# Mutating a minibinder against the Maricaulis lumazine-binding protein

The target was the lumazine-binding protein from Maricaulis.

Target sequence: MNFLRLLCACLLLSSAGAAAQSIDDGSTFTDAESEIRAVISDYFWGRQAGDPEQLGRAFNLDNGQFAYVRRTDDGDSVVAMSLADFAARADGPLASPNDGRILSLDIVGDQMAFVKFELAGEPRTFIDYFVLYQVNGRWTIQSKTSAVFMHQDE

Starting binder sequence: MKMTKEEFKKKLKKLKKKLLRVMEKYGGHGGLFGDPEEYKEKVEEFKKEIKELVEEYFKDNPELKELFLEEVEEIKNLDDAYYVIIAILLLLKQ

Structure prediction before any mutation:
């Protein structure tokens, strides 16, 4: 057992935010909303565990894309990778738990959805925008973009 | 010449700031946002810098030296490096 990771985890757990899962409180969602929330849940828990298979269930592995702005002293560029590659690079549990929240969910019939998702932790918070499609009765993440906000050292 | 506690804390805080800036560049997803080989090089650089500081400051405390060197050897990514630095800084607060 890694003593230092246990110490850090204990300190971080004392500042836990809202629960990652709030859907089983007796409420029901539409079929589409329930399925989209299940996809986002696979993304969240797959990220926490660093689990390529769980992440892969959330994604369109055929042609889904992830893009991010890489910033360097020599300039900025958009870098992209397939969601299949993103999932395959997952490598075991994160050192500390993060809080995940759906900040907004916009559903366009049975065709498409947008999700704004917050993954908050130390030392940074991610804001992800997801586009999801329903294809052959199955919802998956087709597009993922991210912004990162490093927490300031106080 | 022996590094003082305050010099050690100052060097660790400086290294932490450098690390956070590098982590922002790579987005913090275990290097997913950047070149995998560049990311691995950065991880090794921080491992080396932390190791050198631990060896120098804790040279007269073999128990703490070995504890933190073991943690340094287990660093796989920049997040791990961050948590090792934080753990040392928390210890130094006493």
């Amino acid at each position: 057992m890694n003593f230092l990771r246990l110490l850090c985890a204990c300190l971080l757990l004392s500042s836990a935010g809202a629960a990652a899962q709030s859907i089983d409180d007796g409420s029901t969602f539409t079929d589409a909303e329930s399925e989209i929330r299940a996809v986002i849940s696979d993304y969240f828990w797959g990220r926490q565990a660093g689990d390529p298979e769980q992440l892969g269930r959330a994604f369109n592995l055929d042609n889904g894309q992830f893009a991010y702005v890489r910033r360097t002293d020599d300039g900025d560029s958009v870098v992209a990778m397939s969601l299949a590659d993103f999932a395959a690079r997952a490598d075991g549990p994160l050192a500390s738990p993060n809080d995940g929240r759906i900040l907004s969910l916009d559903i366009v019939g049975d065709q498409m959805a947008f999700v704004k998702f917050e993954l908050a932790g130390e030392p940074r918070t991610f804001i992800d925008y997801f586009v999801l499609y329903q294809v052959n009765g199955r919802w998956t993440i087709q597009s993922k973009t991210s912004a990162v906000f490093m927490h300031q050292d106080e | 010449m022996k590094m003082t506690k305050e010099e050690f804390k100052k060097k660790l805080k400086k290294l932490k700031k450098k690390l956070l800036r590098v982590m922002e560049k790579y987005g913090g997803h275990g290097g997913l946002f950047g070149d995998p080989e560049e990311y691995k090089e950065k991880v090794e650089e921080f491992k080396k810098e932390i190791k050198e500081l631990v060896e120098e400051y804790f040279k007269d405390n073999p128990e703490l030296k070995e504890l933190f060197l073991e943690e340094v050897e287990e660093i796989k990514n920049l997040d791990d490096a961050y948590y090792v630095i934080i753990a040392i800084l928390l210890l130094l607060k006493q």

All structures and binding changes described here came from a computational model of the interface, and none was measured.

## The binder helices, the target's N terminus and target P123

The binder with L to Q at position 20 and F to Y at position 68 was predicted to underperform the starting design, which remained the baseline. L20, in helix 1, had rested against target P123, and F68, in helix 3, against target L4. Both swaps put polar groups into nonpolar contacts, which may have been the cost, but the mutant could not be placed reliably enough to show its new contacts.

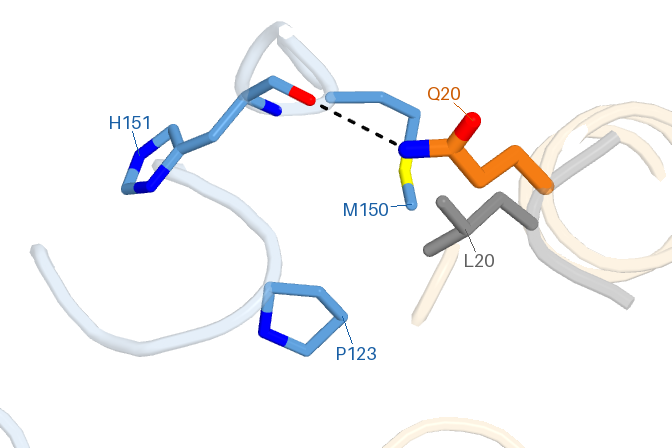
L to Q at position 20 is shown near target P123, M150 and H151, with the old side chain gray, the new one orange and target residues blue. In every panel, a dashed line is a polar contact in that particular model; the discussion ignores those that don't recur across predictions.

Engineered into the baseline, E to A at position 71 and D to A at position 79 loosened predicted binding. Binder E71 had hydrogen-bonded to target N2 and touched target L4, while D79, in helix 4, had formed a salt bridge with target R124. Alanine can make neither polar interaction. That is a plausible explanation, although the mutant's position on the target was uncertain.

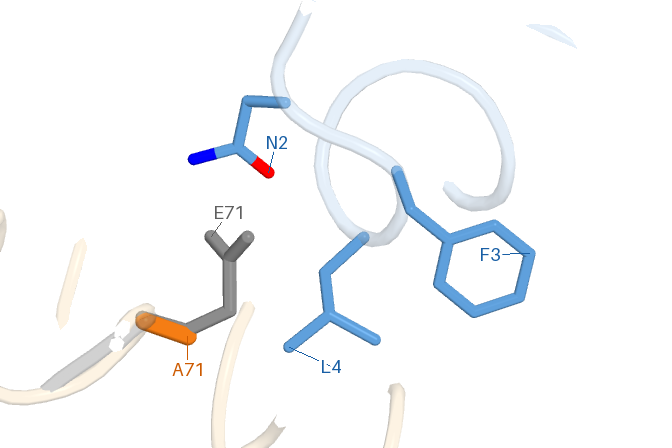
E to A at position 71 is shown near target N2, F3 and L4, with the mutant laid onto the baseline's pose.

## The binder loop and helices 1 and 4

Introducing M to W at position 23 and H to W at position 29 brought a decline in computed binding. Binder M23 had lain against target P123. H29, in the loop after helix 1, had hydrogen-bonded to target R47 and nestled against target F86 and F126. The indole rings may have been too bulky for these places, but there was no dependable model of the complex to check this against.

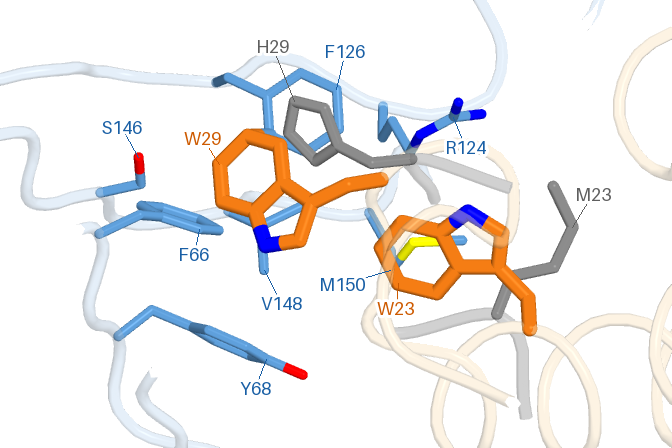
H to W at position 29 and M to W at position 23 are shown with target F66, Y68, R124, F126 and M150.

Grafting M to Y at position 23 and H to L at position 29 onto the baseline loosened its modelled grip. Again no clear binding mode emerged. Leucine could not have kept histidine's hydrogen bond to target R47, and a rigid tyrosine may have suited target P123 less well than a flexible methionine.

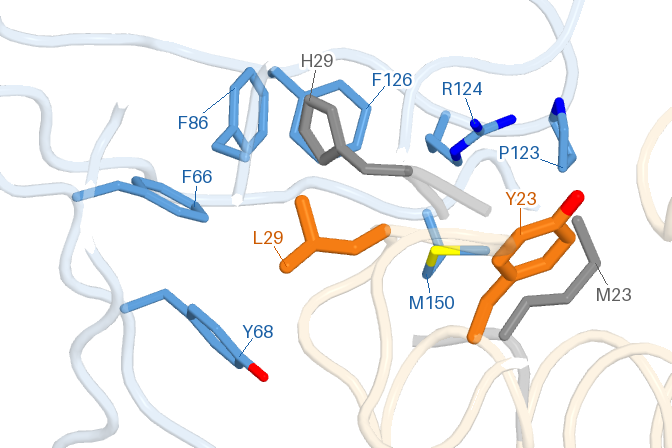
H to L at position 29 and M to Y at position 23 are shown with target F66, F86, P123 and F126.

The binder with D to N at position 79 and A to G at position 87 fell short of the baseline in predicted binding. Asparagine removed the charge that had paired with target R124. Binder A87 had only grazed target L4, so any harm from glycine more likely came from destabilizing helix 4. With the mutant's placement unresolved, both explanations remained inferences.

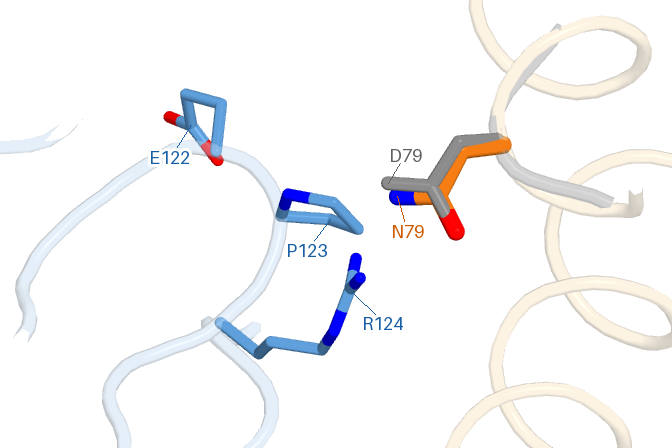
D to N at position 79 is shown near target E122, P123 and R124, with the mutant laid onto the baseline's pose.

Built into the baseline, K to G at position 25 and H to Y at position 29 tightened predicted binding. Y29 gave up histidine's contact with target R47, kept target F86 and F126, and reached target F66 and Y68. It also hydrogen-bonded to target K144 and S146. Tyrosine seems well suited to such a site, offering a ring to the aromatic residues and a hydroxyl to the polar ones.

Binder K25 had only brushed target R70 through T72, whereas G25 used its backbone to hydrogen-bond to target R70. Binder Y26 also gained a backbone hydrogen bond to target Y68. Either swap could have contributed, and both were carried into the new baseline.

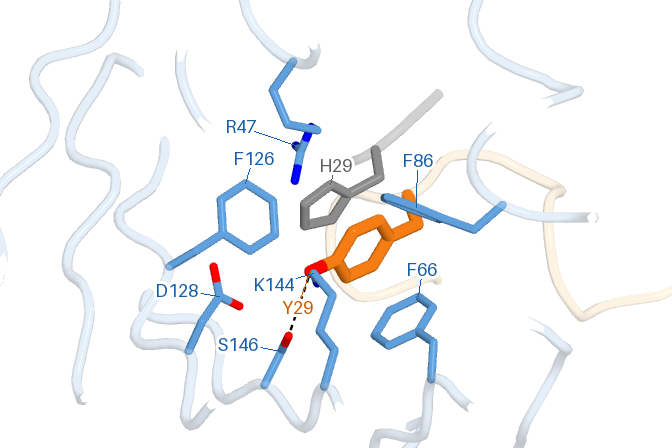
H to Y at position 29 is shown among target R47, F66, F86, F126, K144 and S146.

Introducing R to L at position 21 and Y to F at position 82 lowered the expected affinity. Binder R21 had formed a salt bridge with target D73, and binder Y82 had lain against target E122 and P123, hydrogen-bonding to the glutamate. Each swap removed a polar group facing an acidic residue, which may explain the decline. The mutant's own contacts could not be established.

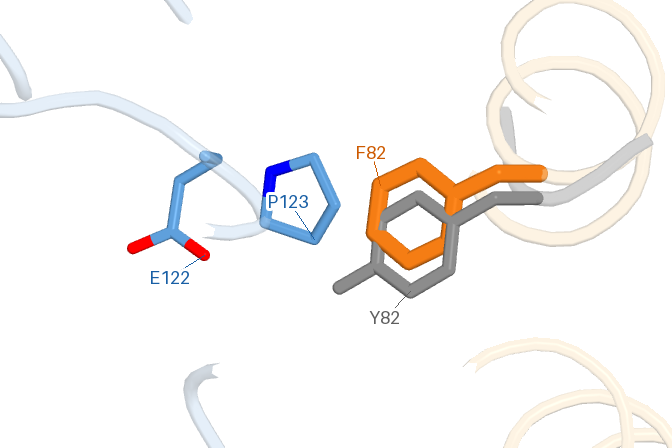
Y to F at position 82 is shown beside target E122 and P123.

## The target's aromatic patch around F66, F86 and F126

Grafting L to Q at position 32 and L to F at position 89 onto the baseline improved its predicted grip, and this mutant became the baseline. Binder Q32 kept the backbone hydrogen bond to target R89 but lost leucine's packing against target M81, F86 and R89. Binder position 89, in helix 4, had no persistent contact with the target before or after.

Nearby, binder F33 traded target F66 for F86, and binder M23 moved from target P123 to M150. Binder Y26 exchanged its backbone bond to target Y68 for a hydrogen bond to target R70. These rearrangements did not clearly explain the gain.

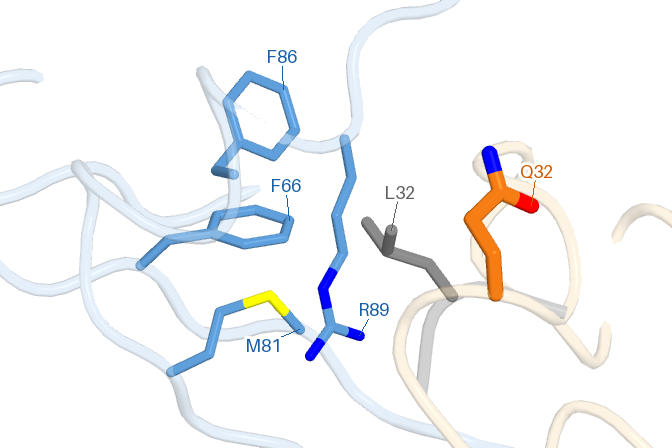
L to Q at position 32 is shown with target F66, M81, F86 and R89.

The binder with L to I at position 20 and F to L at position 33 was computed to bind less well than the baseline. I20 touched target M150 where leucine had touched P123. L33 kept target M81 and F86 but left R89 for F66 and Y68. Binder Y29 lost its packing with target Y68, and binder Y26 its hydrogen bond to target R70. New contacts formed too, including binder Y29 with target R47, but apparently did not compensate.

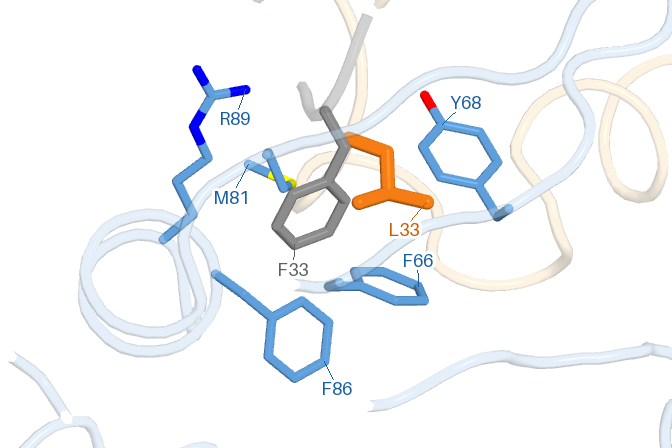
F to L at position 33 is shown with target F66, Y68, M81, F86 and R89.

Engineered into the baseline, E to D at position 24 and Y to W at position 29 weakened modelled binding. D24 still touched target M150, as glutamate had. W29 kept target F126 but otherwise lay against target R47 and L119, giving up tyrosine's other aromatic partners and its hydrogen bonds to target K144 and S146. The larger ring probably could not sit where tyrosine had, though the shorter side chain at 24 may also have mattered.

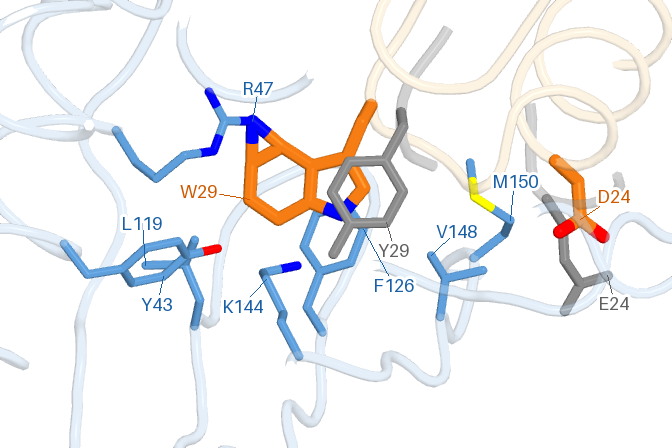
Y to W at position 29 and E to D at position 24 are shown with target R47, L119, F126, K144 and M150.

Introducing Y to R at position 29 and F to M at position 33 gave a decline in predicted binding. The binder shifted on the target, and R29 left the aromatic patch. It formed a salt bridge with target D91, hydrogen-bonded to the backbone of target G92 and P93, and touched target L94. Binder M33 lay on target F66 and Y68 instead of M81, F86 and R89, and the main-chain hydrogen bond between binder G25 and target R71 disappeared. The new salt bridge seems to have been a poor trade for the old seating.

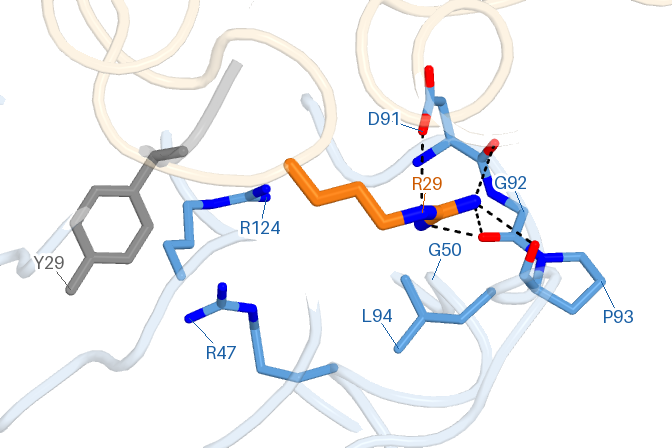
Y to R at position 29 is shown with target D91, G92, P93 and L94, with the baseline binder laid onto the new pose.

## Helix 1 and the loop along the target's strands

Grafting R to K at position 21 and Y to F at position 26 onto the baseline greatly improved its predicted grip, and both swaps were carried forward. R21 had by then no lasting target contact, and K21 only skimmed target D73. F26 still lay against target R70, without tyrosine's hydrogen bond, and binder Q32 gained packing against target R89. A hydroxyl can cost more to strip of water than its hydrogen bond repays, which may have applied here, but such modest contact changes did not account for so large a gain.

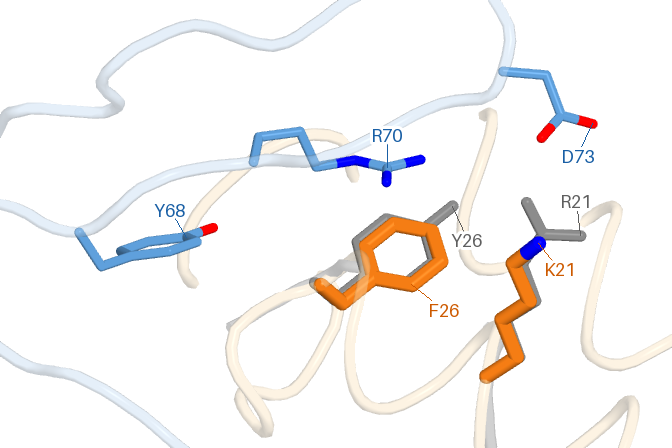
Y to F at position 26 and R to K at position 21 are shown with target Y68, R70 and D73.

The binder with Y to M at position 29 and F to L at position 33 was predicted to fall far below this new baseline. Of tyrosine's partners, M29 kept only target F86 and F126. L33 again left target R89 for F66 and Y68, and lost the backbone hydrogen bond that F33 had made to target Y68. Binder G25 and F26 also let go of target R71 and R70, respectively. The disturbance seems to have spread from the loop into helix 1, outweighing a new salt bridge between binder K21 and target D73.

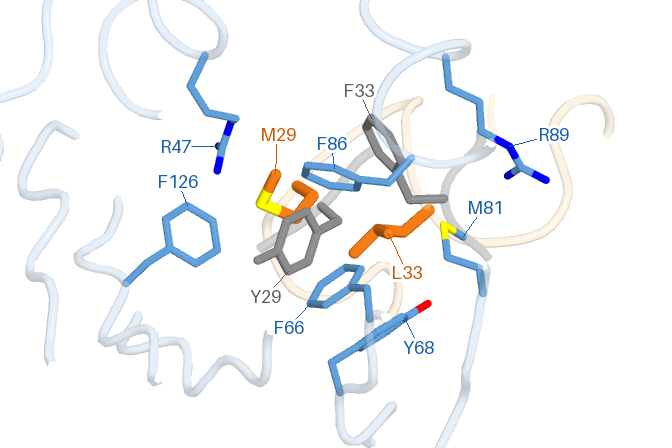
Y to M at position 29 and F to L at position 33 are shown with target F66, Y68, M81, F86, R89 and F126.

Built into the baseline, M to L at position 23 and E to V at position 24 sharply loosened computed binding. Both original residues had leaned on target M150, and the mutant had no convincing docked position. Branched side chains may have fitted that surface poorly, and valine's low helix propensity could have unsettled the end of helix 1.

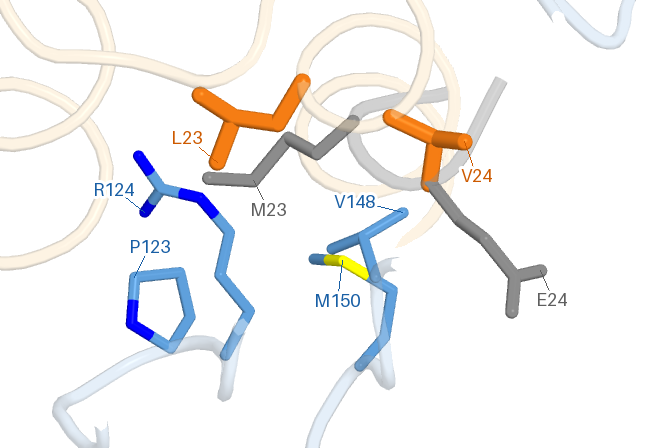
M to L at position 23 and E to V at position 24 are shown with target P123, R124, V148 and M150.

Introducing L to A at position 20 and K to R at position 21 reduced predicted binding. A20 touched target M150 instead of P123, as isoleucine had, and R21 lost lysine's faint contact with target D73. Binder E24 gained contacts with target V148 and the M150 backbone, but binder Y82 lost its hydrogen bond to target E122. Leucine's reach to target P123 may have mattered, although this mutant also undid a swap from an earlier successful pair.

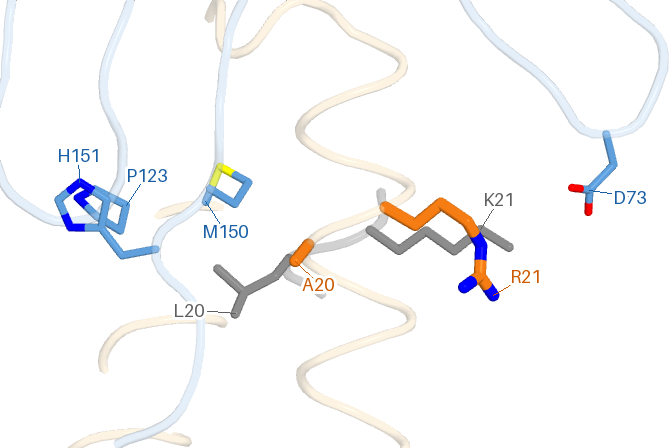
L to A at position 20 and K to R at position 21 are shown with target D73, P123, M150 and H151.

## The binder loop beside target F86 and R89

Grafting K to G at position 16 and F to Y at position 33 onto the baseline left its modelled grip about the same, and neither swap was kept. Binder K16 had made only glancing contact with target D153, and G16 made no steady contact. Y33 preserved phenylalanine's interactions and added hydrogen bonds to the backbone of target F86 and A90, while binder Y82 lost its bond to target E122. Position 33 appeared to accept either ring, though opposing effects of the swaps could have cancelled.

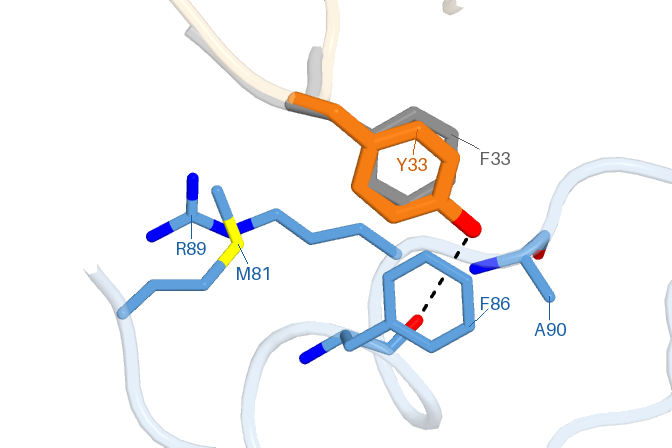
F to Y at position 33 is shown with target M81, F86, R89 and A90.

The binder with Y to L at position 29 and Q to L at position 32 was predicted to underperform the baseline by a wide margin. L29 touched only target F66 and F126, with none of tyrosine's hydrogen bonds. L32 kept target R89 and regained target F86, but binder G25 lost its bond to target R71, binder F26 left target R70, and binder F33 lost its backbone bond to target Y68. As with methionine, hydrophobicity alone at position 29 seemed insufficient to hold the neighbouring residues in place.

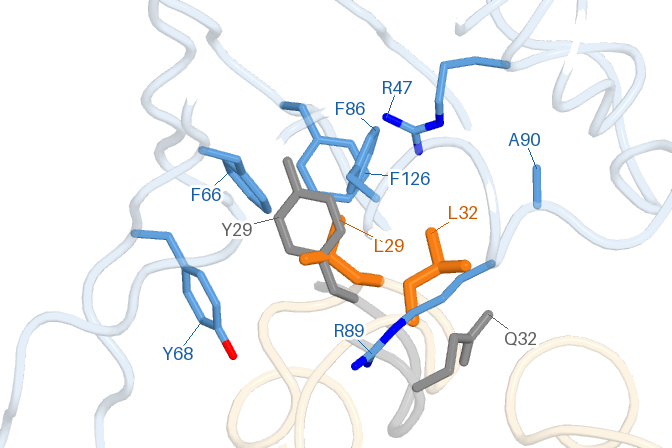
Y to L at position 29 and Q to L at position 32 are shown with target F66, Y68, F86, R89 and F126.

Engineered into the baseline, Y to R at position 29 and D to I at position 79 greatly weakened expected binding. The swaps removed both the tyrosine seated in the aromatic patch and the carboxylate paired with target R124. Losing these separate footholds together probably explains the drop, but the modelled complex was too uncertain to say where the new side chains went.

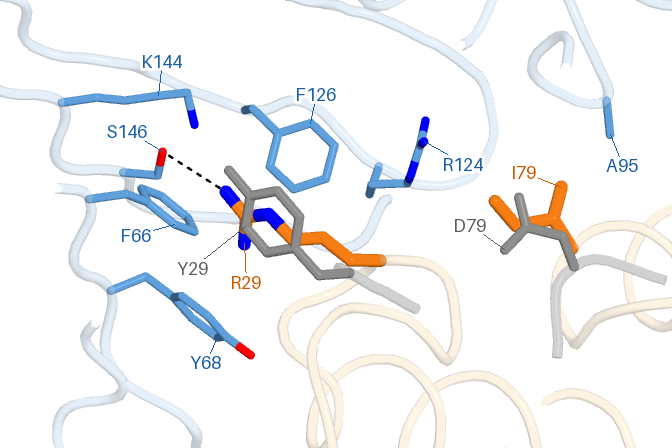
Y to R at position 29 and D to I at position 79 are shown with target F66, Y68, R124, F126, K144 and S146.

## The interface as a whole

The best design carried R to K at position 21, K to G at position 25, Y to F at position 26, H to Y at position 29, L to Q at position 32 and L to F at position 89. It was predicted to bind far better than the starting binder, and its interface was modelled with confidence.

Final binder sequence: MKMTKEEFKKKLKKLKKKLLKVMEGFGGYGGQFGDPEEYKEKVEEFKKEIKELVEEYFKDNPELKELFLEEVEEIKNLDDAYYVIIAIFLLLKQ

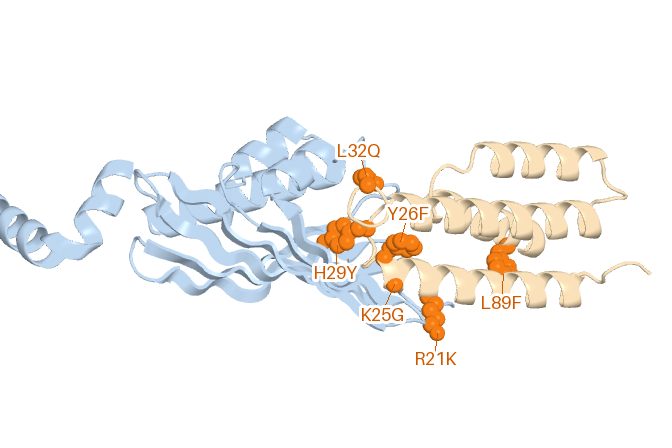
The final complex is shown with the target pale blue, the binder pale orange and the side chains that differ from the start as orange spheres.

Because the swaps came in pairs, preferences at single positions remain inferences. The predictions most consistently favored tyrosine at binder position 29, packed among target F66, Y68, F86 and F126 and hydrogen-bonded to target K144 and S146. Beside it they favored an aromatic ring at 33, phenylalanine or apparently tyrosine, over target M81, F86 and R89, with binder Q32 also holding that arginine.

In helix 1, the favored arrangement had glycine at 25 bonding through its backbone to target R70 and R71, and phenylalanine at 26 against target R70, which also paired with binder E38 from helix 2. Binder L20 covered target P123, while binder M23 and E24 met target M150. In helix 4, the predictions favored an acid at 79 for target R124 and tyrosine at 82 for target E122 and P123. Binder Y83, never varied, engaged target A95, S96 and the E122 backbone. Binder K21 and F89 arrived with improvements but had no clear interface role.

The predictions argued against tryptophan, aliphatic residues or arginine at binder position 29, leucine at 33, replacing leucine at 20, branched residues at 23 and 24 together, and removing the charge at 79. Above all, they disfavored new contacts gained at the price of unseating the binder's loop from the target's aromatic patch.